The target is a CSD domain-containing protein from Ligilactobacillus equi.

Target sequence: MLTGTVSRFNSDKGFGFIELDGNKANPIFVYRSAIMTATRTLAKGQKVSFQVVRGLKNVQAVMVKPIED

Starting nanobody, numbered sequentially along the chain: QVQLVESGGGPVEAGGSLRLSCAASGRTSSIELMAWFRQAPGKEREFLSVLIYLIDITSIADSVKGRFTMSRDPAKITVYLQMNGLKPEDTAVYYCAAQTPSSDIPYRSRRAYDDWGQGTQVTVSS

Predicted structure:
């Protein structure tokens, strides 16, 4: 299980990016549909846990859940 | 199963450098993560770094950021830990670990890893 911090989330377009803990150079793409909250939204700075998969065009975060530190 | 063999440890003067290697063998095609941990005398194993093979990205613990760097061999399942600016508090047994099945345990926890090397001793003198 990976952990990171949301660097941005575009609620209008339904996607965002997560920075892996200990590596900010390679933000990981996340679709709204992969967010495991009732609202399926994330805020910049939110700590999260996640897994990664290789999608058709990019690596994507899946099973994304808010966590406390 | 995966077998891990660390090498490259030994005595070193403070301020010096060492490069550790960990060679994997066995069922290496299903390795998802390879990580470095260390254990100082009387302490619990401490997470240092991880390589996430699917995305070819490393993560490094804040305690060693700027001094330690993890890398891999492009041709074989071998990872390295480059340790610069070594200090006496870096004295520990350094372990390589591998995760083959996905887990809901965070990768910074030793419990996330199925296979462990024997460890290699690093001793930093002043």
């Amino acid at each position: 299980m990976l952990t990171g911090t949301v660097s941005r989330f575009n609620s209008d377009k339904g996607f965002g990016f997560i920075e892996l803990d200990g590596n900010k150079a390679n933000p990981i793409f996340v679709y709204r549909s992969a967010i495991m909250t009732a609202t399926r939204t994330l805020a910049k700075g939110q700590k999260v846990s996640f897994q990664v998969v290789r999608g058709l065009k990019n690596v994507q975060a899946v099973m994304v859940k808010p966590i406390e530190d | 199963q995966v077998q891990l063999v660390e090498s490259g440890g030994g005595p070193v003067e403070a301020g010096g450098s060492l490069r550790l290697s960990c060679a994997a063998s066995g069922r290496t095609s299903s390795i998802e993560l390879m990580a470095w941990f260390r254990q100082a005398p009387g302490k619990e194993r401490e997470f240092l770094s991880v390589l996430i093979y699917l995305i070819d990205i490393t993560s490094i613990a804040d305690s060693v950021k700027g001094r330690f760097t993890m890398s891999r061999d492009p041709a074989k399942i071998t990872v390295y830990l480059q340790m610069n600016g070594l200090k006496p508090e870096d004295t520990a047994v350094y372990y390589c670990a591998a995760q083959t099945p996905s887990s809901d345990i965070p990768y910074r926890s030793r419990r996330a890893y199925d296979d462990w090397g024997q460890g290699t001793q690093v001793t930093v003198s002043s």

None of these binders has been made or assayed; every structure and binding effect is a prediction.

## Trial 1: L54V/I55T

On this prediction, L54V/I55T would make binding weaker than in the parent sequence, the best design so far. Both swaps shrink greasy CDR2 side chains, and threonine adds a hydroxyl. Neither version docks convincingly, so no contacts explain the drop, and the parent stays.

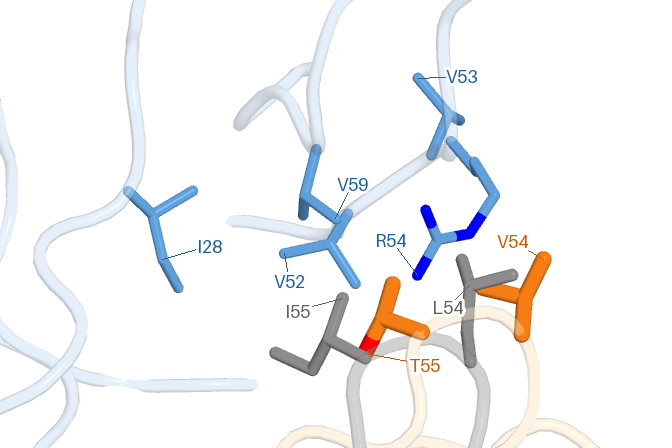
Binder swaps L54V/I55T beside target I28, V52, V53, R54 and V59, with old side chains gray, new ones orange and target residues blue. Only one of the repeated predictions is pictured each time, with dashes for its possible hydrogen bonds; some don't hold up in repeat predictions, and the text doesn't count them.

## Trial 2: Y107R

Under Y107R, predicted affinity goes down. An aromatic ring in CDR3 gives way to a flexible, positively charged chain. With the pose still uncertain, we can only guess that the ring suits this position better. Y107 stays.

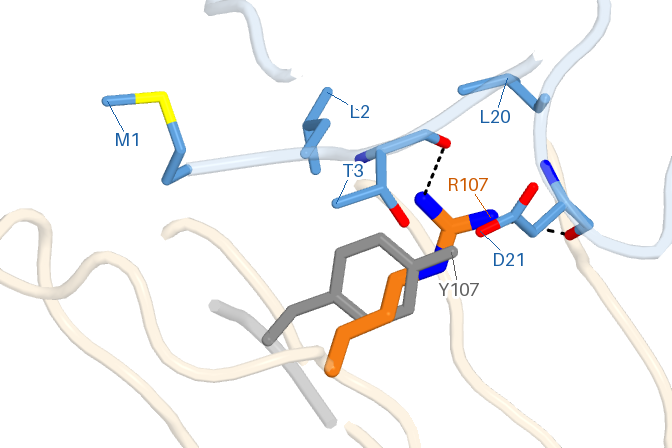
Binder swap Y107R with target M1, L2, T3, L20 and D21.

## Trial 3: T58G/I105E

After T58G/I105E, the computed affinity is lower. Glycine loosens the CDR2 backbone, while glutamate puts a charge where CDR3 was hydrophobic. Either could be responsible, there is no reliable pose to consult, and both are dropped.

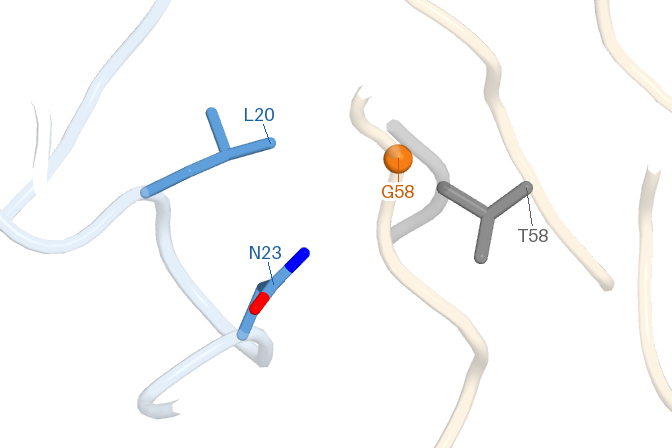
Binder swap T58G with target L20 and N23.

## Trial 4: L54N/I105L

Should L54N/I105L be made, recognition of the target is expected to deteriorate. Asparagine makes a CDR2 position polar, whereas leucine only shifts a branch point in CDR3. Docking remains unresolved, so the cause is unknown, and the parent is kept.

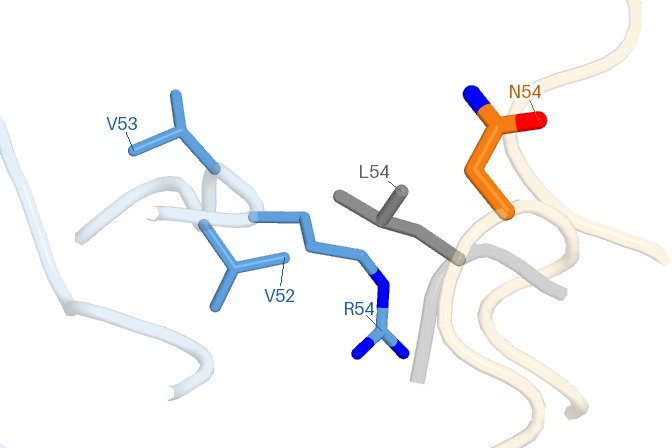
Binder swap L54N with target V52, V53 and R54.

## Trial 5: I52F/L54M

In the presence of I52F/L54M, modelled binding appears diminished. Both CDR2 positions stay hydrophobic, one bulkier and the other more flexible. Shape may matter here, though no dependable pose supports that idea. Neither swap is retained.

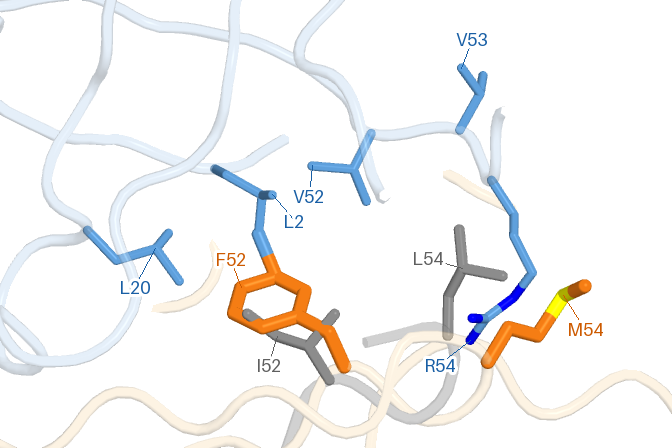
Binder swaps I52F/L54M with target L2, L20, V52, V53 and R54.

## Trial 6: T58H

On this prediction, T58H would weaken binding. A compact, beta-branched CDR2 residue becomes a larger polar ring. The binder still has no settled position that could show why this hurts, and T58 stays.

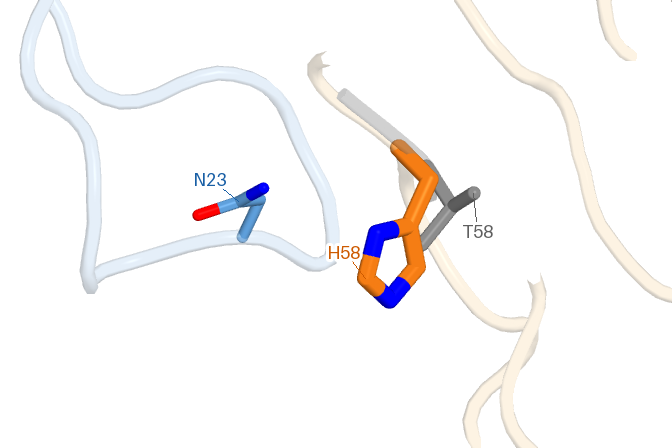
Binder swap T58H with target N23.

## Trial 7: P106G

Under P106G, computed affinity goes down. Proline restricts the backbone and glycine frees it, so CDR3 may lose useful stiffness. That inference rests on chemistry alone, as neither pose is trustworthy. P106 is kept.

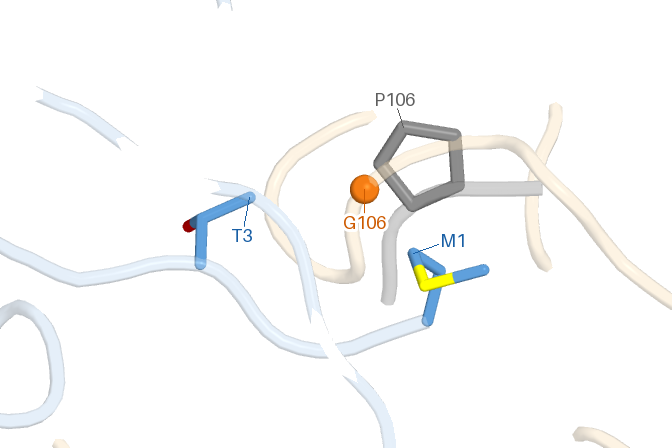
Binder swap P106G with target M1 and T3.

## Trial 8: I57T

After I57T, the predicted affinity is about the same. Threonine keeps the beta branch at this CDR2 position but is smaller and more polar. A tie between two designs without a clear pose says little about what an interface needs, and the parent stands.

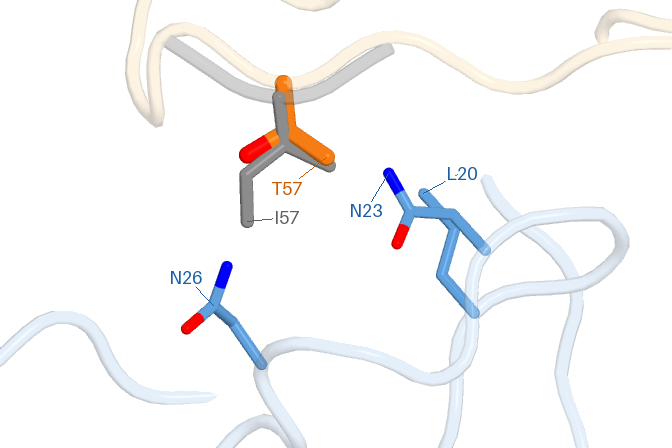
Binder swap I57T with target L20, N23 and N26.

## Trial 9: S59T/R108K

Should S59T/R108K be made, predicted recognition will continue essentially unaltered. Both swaps are conservative, preserving a hydroxyl in CDR2 and a positive charge in CDR3. No convincing pose emerges, and the starting sequence remains the parent.

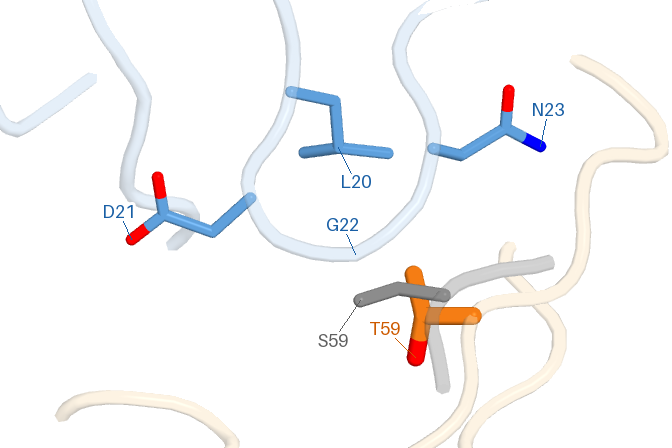
Binder swap S59T with target L20, D21, G22 and N23.

## Trial 10: S102R

In the presence of S102R, predicted binding appears greatly enhanced, and a well-defined pose emerges. R102, in CDR3, hydrogen-bonds to the backbone of target V52, in a strand. Arginine is long and rich in hydrogen-bond donors, so it plausibly reaches a carbonyl that serine cannot.

The rest of the interface can now be read too. CDR3 pairs with the backbone of target M1, and CDR2 lies against target N23, N26, V52, V53 and V59. This design becomes the parent sequence.

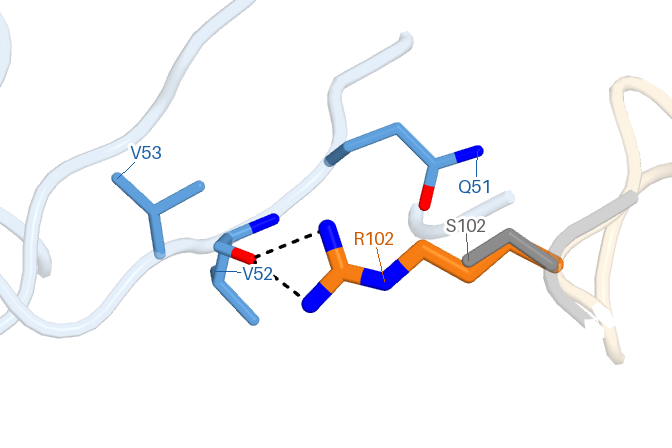
Binder swap S102R with target Q51, V52 and V53.

## Trial 11: I57F/Y107L

On this prediction, I57F/Y107L would make binding much weaker, and the defined pose disappears. In the parent, I57 rests against target N23 and N26. Y107 packs against target L2 and L20, shares a backbone hydrogen bond with target M1, and bonds through its hydroxyl to the backbone of target D21.

Leucine cannot supply that hydroxyl, and phenylalanine may crowd the asparagines. The trial cannot separate these effects, and both swaps are discarded.

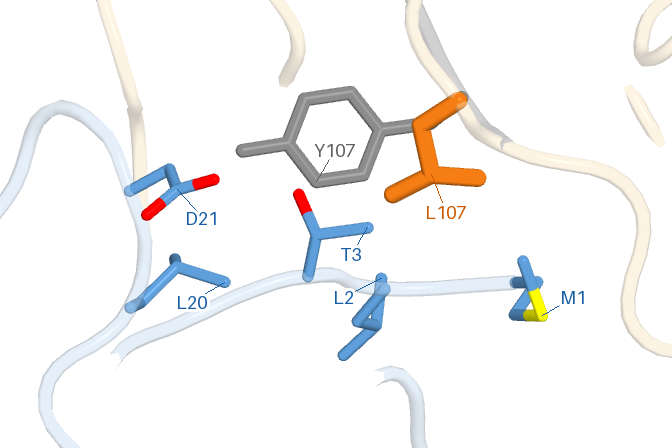
Binder swap Y107L, laid onto the parent's pose, with target M1, L2, T3, L20 and D21.

## Trial 12: T58V

Under T58V, modelled affinity goes up. This CDR2 residue bonds to target N23 through its backbone both before and after, while neighboring S59 loses its packing against target G22. The contacts therefore do not explain the gain.

Valine keeps threonine's shape and favors an extended backbone, which may steady this stretch. That would fit the earlier declines with histidine and, in a double swap, glycine. V58 joins the parent sequence.

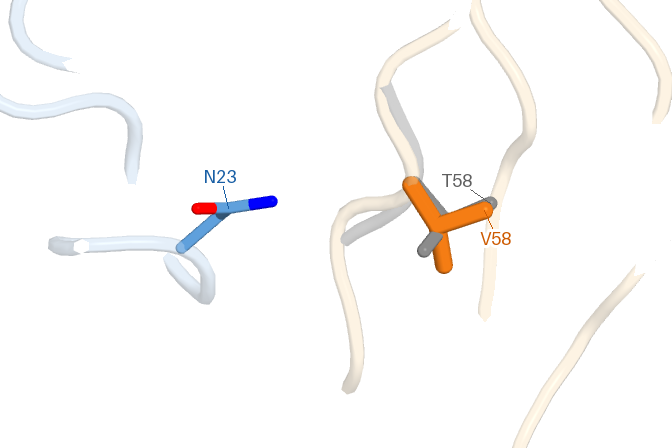
Binder swap T58V with target N23.

## Trial 13: L54F

After L54F, the predicted affinity is far lower. Binder L54 packs against target V52 and V53, whereas F54 lies against target V53 and R54, leaving V52. The backbone hydrogen bond to target R54 survives, and binder S59 regains target G22.

The ring may sit less well on the valines in this setting, but so modest a rearrangement hardly accounts for so large a loss. The parent is unchanged.

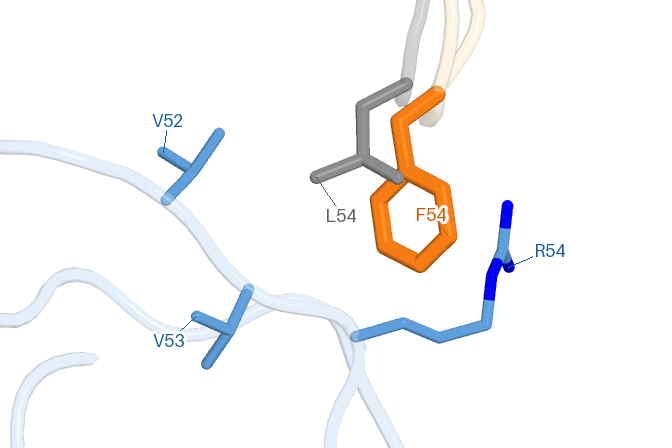
Binder swap L54F with target V52, V53 and R54.

## Trial 14: I55D/S103L

Should I55D/S103L be made, recognition is predicted to deteriorate sharply, leaving no reliable pose. Binder I55 packs against target V52 and V59, a greasy surface where aspartate would shed water with no charged partner from either valine.

Binder S103 uses its backbone to bond to target M1 and Q51, and leucine's bulk might obstruct that close approach. Either swap could do the damage, and neither is kept.

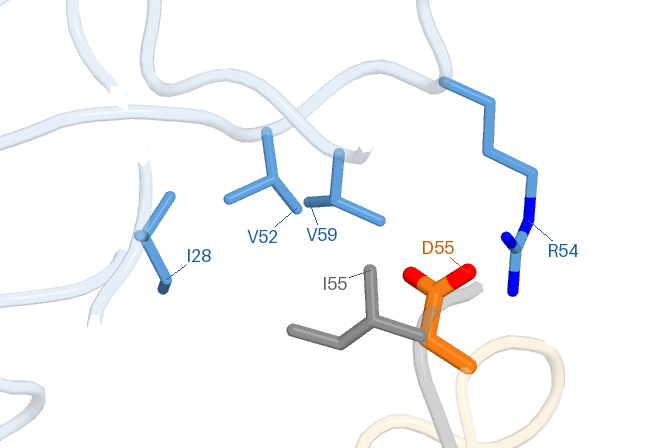
Binder swap I55D, laid onto the parent's pose, with target I28, V52, R54 and V59.

## Trial 15: L54F/R108S

In the presence of L54F/R108S, computed binding appears enhanced. F54 now covers target V52, V53 and R54 together and keeps its backbone bond to R54. In CDR3, R108 only grazed target D21 and G22, and S108 makes no lasting contact. Elsewhere, binder S59 regains target G22, binder P106 shifts from target M1 to T3, and binder I55 loses target V52.

L54F alone fared badly, so R108S makes the difference when phenylalanine is present. Perhaps removing the long arginine lets the loops settle so that the ring fits. R108S is never tried alone, so we cannot tell whether F54 adds anything itself. Both swaps enter the parent sequence.

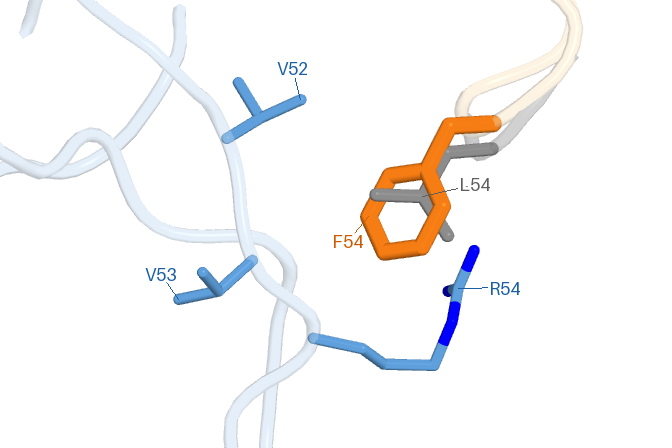
Binder swap L54F with target V52, V53 and R54.

## Trial 16: I57T

On this prediction, I57T would make binding far weaker. Binder I57 packs against target N23 and N26, but T57 meets target L20 in a different pose. Isoleucine's larger nonpolar surface may help hold CDR2 in place. The same swap was neutral in trial 8, presumably because there was no settled interface to lose. I57 stays.

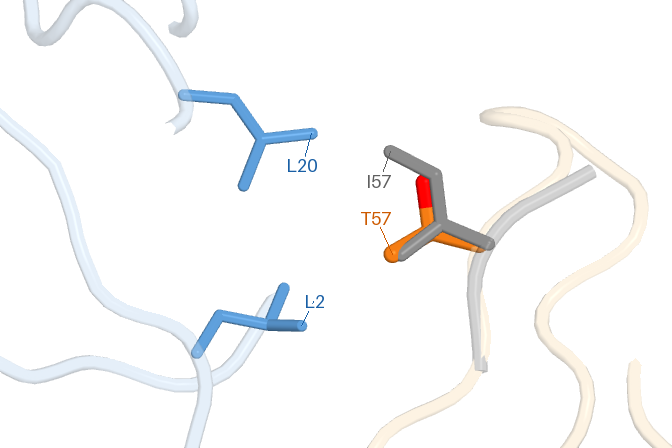
Binder swap I57T with target L2 and L20, the old binder laid onto the new pose.

## Trial 17: S29F/I57T

Under S29F/I57T, expected affinity falls steeply. Position 29, in CDR1, has no sustained target contact as either serine or phenylalanine. The pose changes again, with T57 against target L20 instead of N23 and N26. I57T alone suffices for a loss of this kind, and the added ring does not rescue it. The parent is kept.

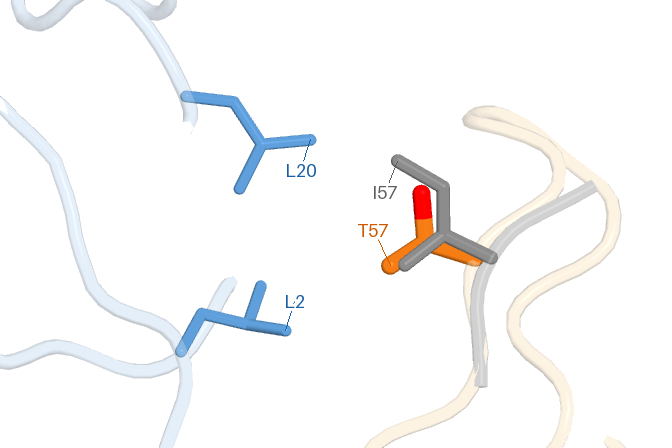
Binder swap I57T with target L2 and L20, the old binder laid onto the new pose.

## Trial 18: L33M

After L33M, the modelled affinity is about the same. L33, in CDR1, makes no regular contact, and the longer methionine just brushes target M1 and L2. Such a glancing touch probably buries too little surface to matter, and L33 stays.

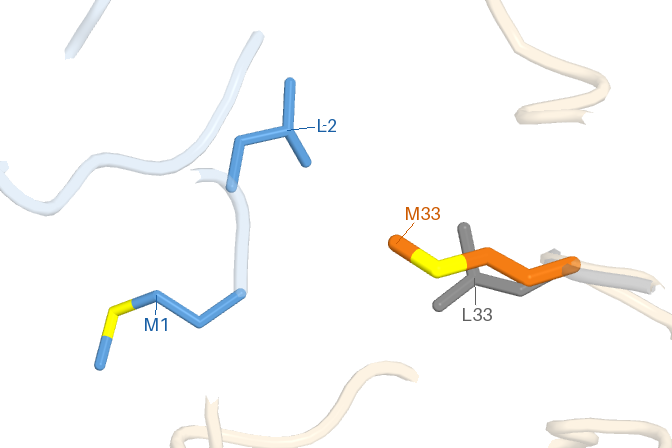
Binder swap L33M with target M1 and L2.

## Trial 19: F54Y/R102P

Should F54Y/R102P be made, predicted recognition will deteriorate severely, and the pose is no longer dependable. Tyrosine adds a hydroxyl to the ring that lay across target V52, V53 and R54. Proline removes the side chain that bonded to the backbone of target V52, and it constrains CDR3. Trial 10 makes the loss of R102 the likelier cause, though neither swap is isolated here. Both are dropped.

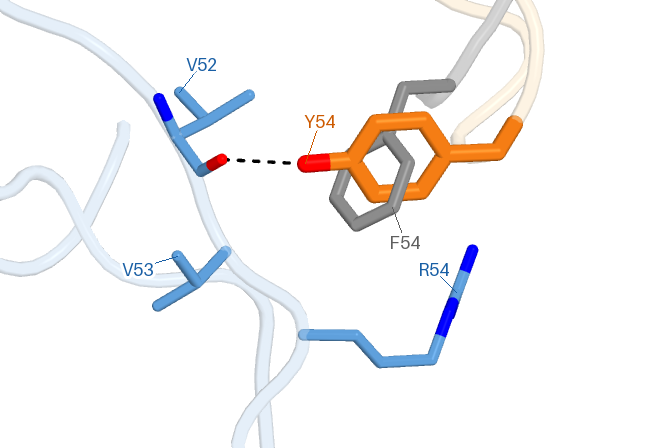
Binder swap F54Y with target V52, V53 and R54.

## What the target wants

The best design carries L54F/T58V/S102R/R108S, has a confidently modelled interface, and is predicted to bind far better than the start.

Final sequence: QVQLVESGGGPVEAGGSLRLSCAASGRTSSIELMAWFRQAPGKEREFLSVLIYFIDIVSIADSVKGRFTMSRDPAKITVYLQMNGLKPEDTAVYYCAAQTPRSDIPYSSRRAYDDWGQGTQVTVSS

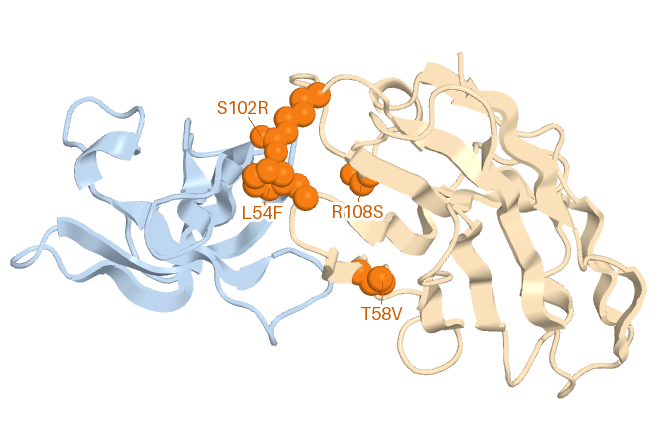
The whole final complex, target pale blue and binder pale orange, with side chains that differ from the start as orange spheres.

In CDR3, the predictions favor arginine at 102, a long donor reaching the backbone of target V52. They favor keeping Y107, whose ring covers target L2 and L20 while its hydroxyl reaches target D21. Binder S103, I105 and Y107 all pair backbones with target M1, and D104 and P106 lie against target M1 and T3, so this loop's shape probably matters as much as its side chains.

In CDR2, they favor hydrophobic residues: I52 against target L2 and L20, F54 across target V52 to R54, I55 against target V59, and I57 against target N23 and N26. Valine is preferred at 58, where binder V58, S59 and framework residue I60 hydrogen-bond along the target's D21 to N23 loop.

The predictions argue against threonine at 57, histidine at 58, glycine at 106, arginine at 107, and phenylalanine at 54 while R108 remains. With less certainty, since these swaps came in pairs, they also discourage polar or charged residues at 54 and 55, bulk at 103, and proline at 102.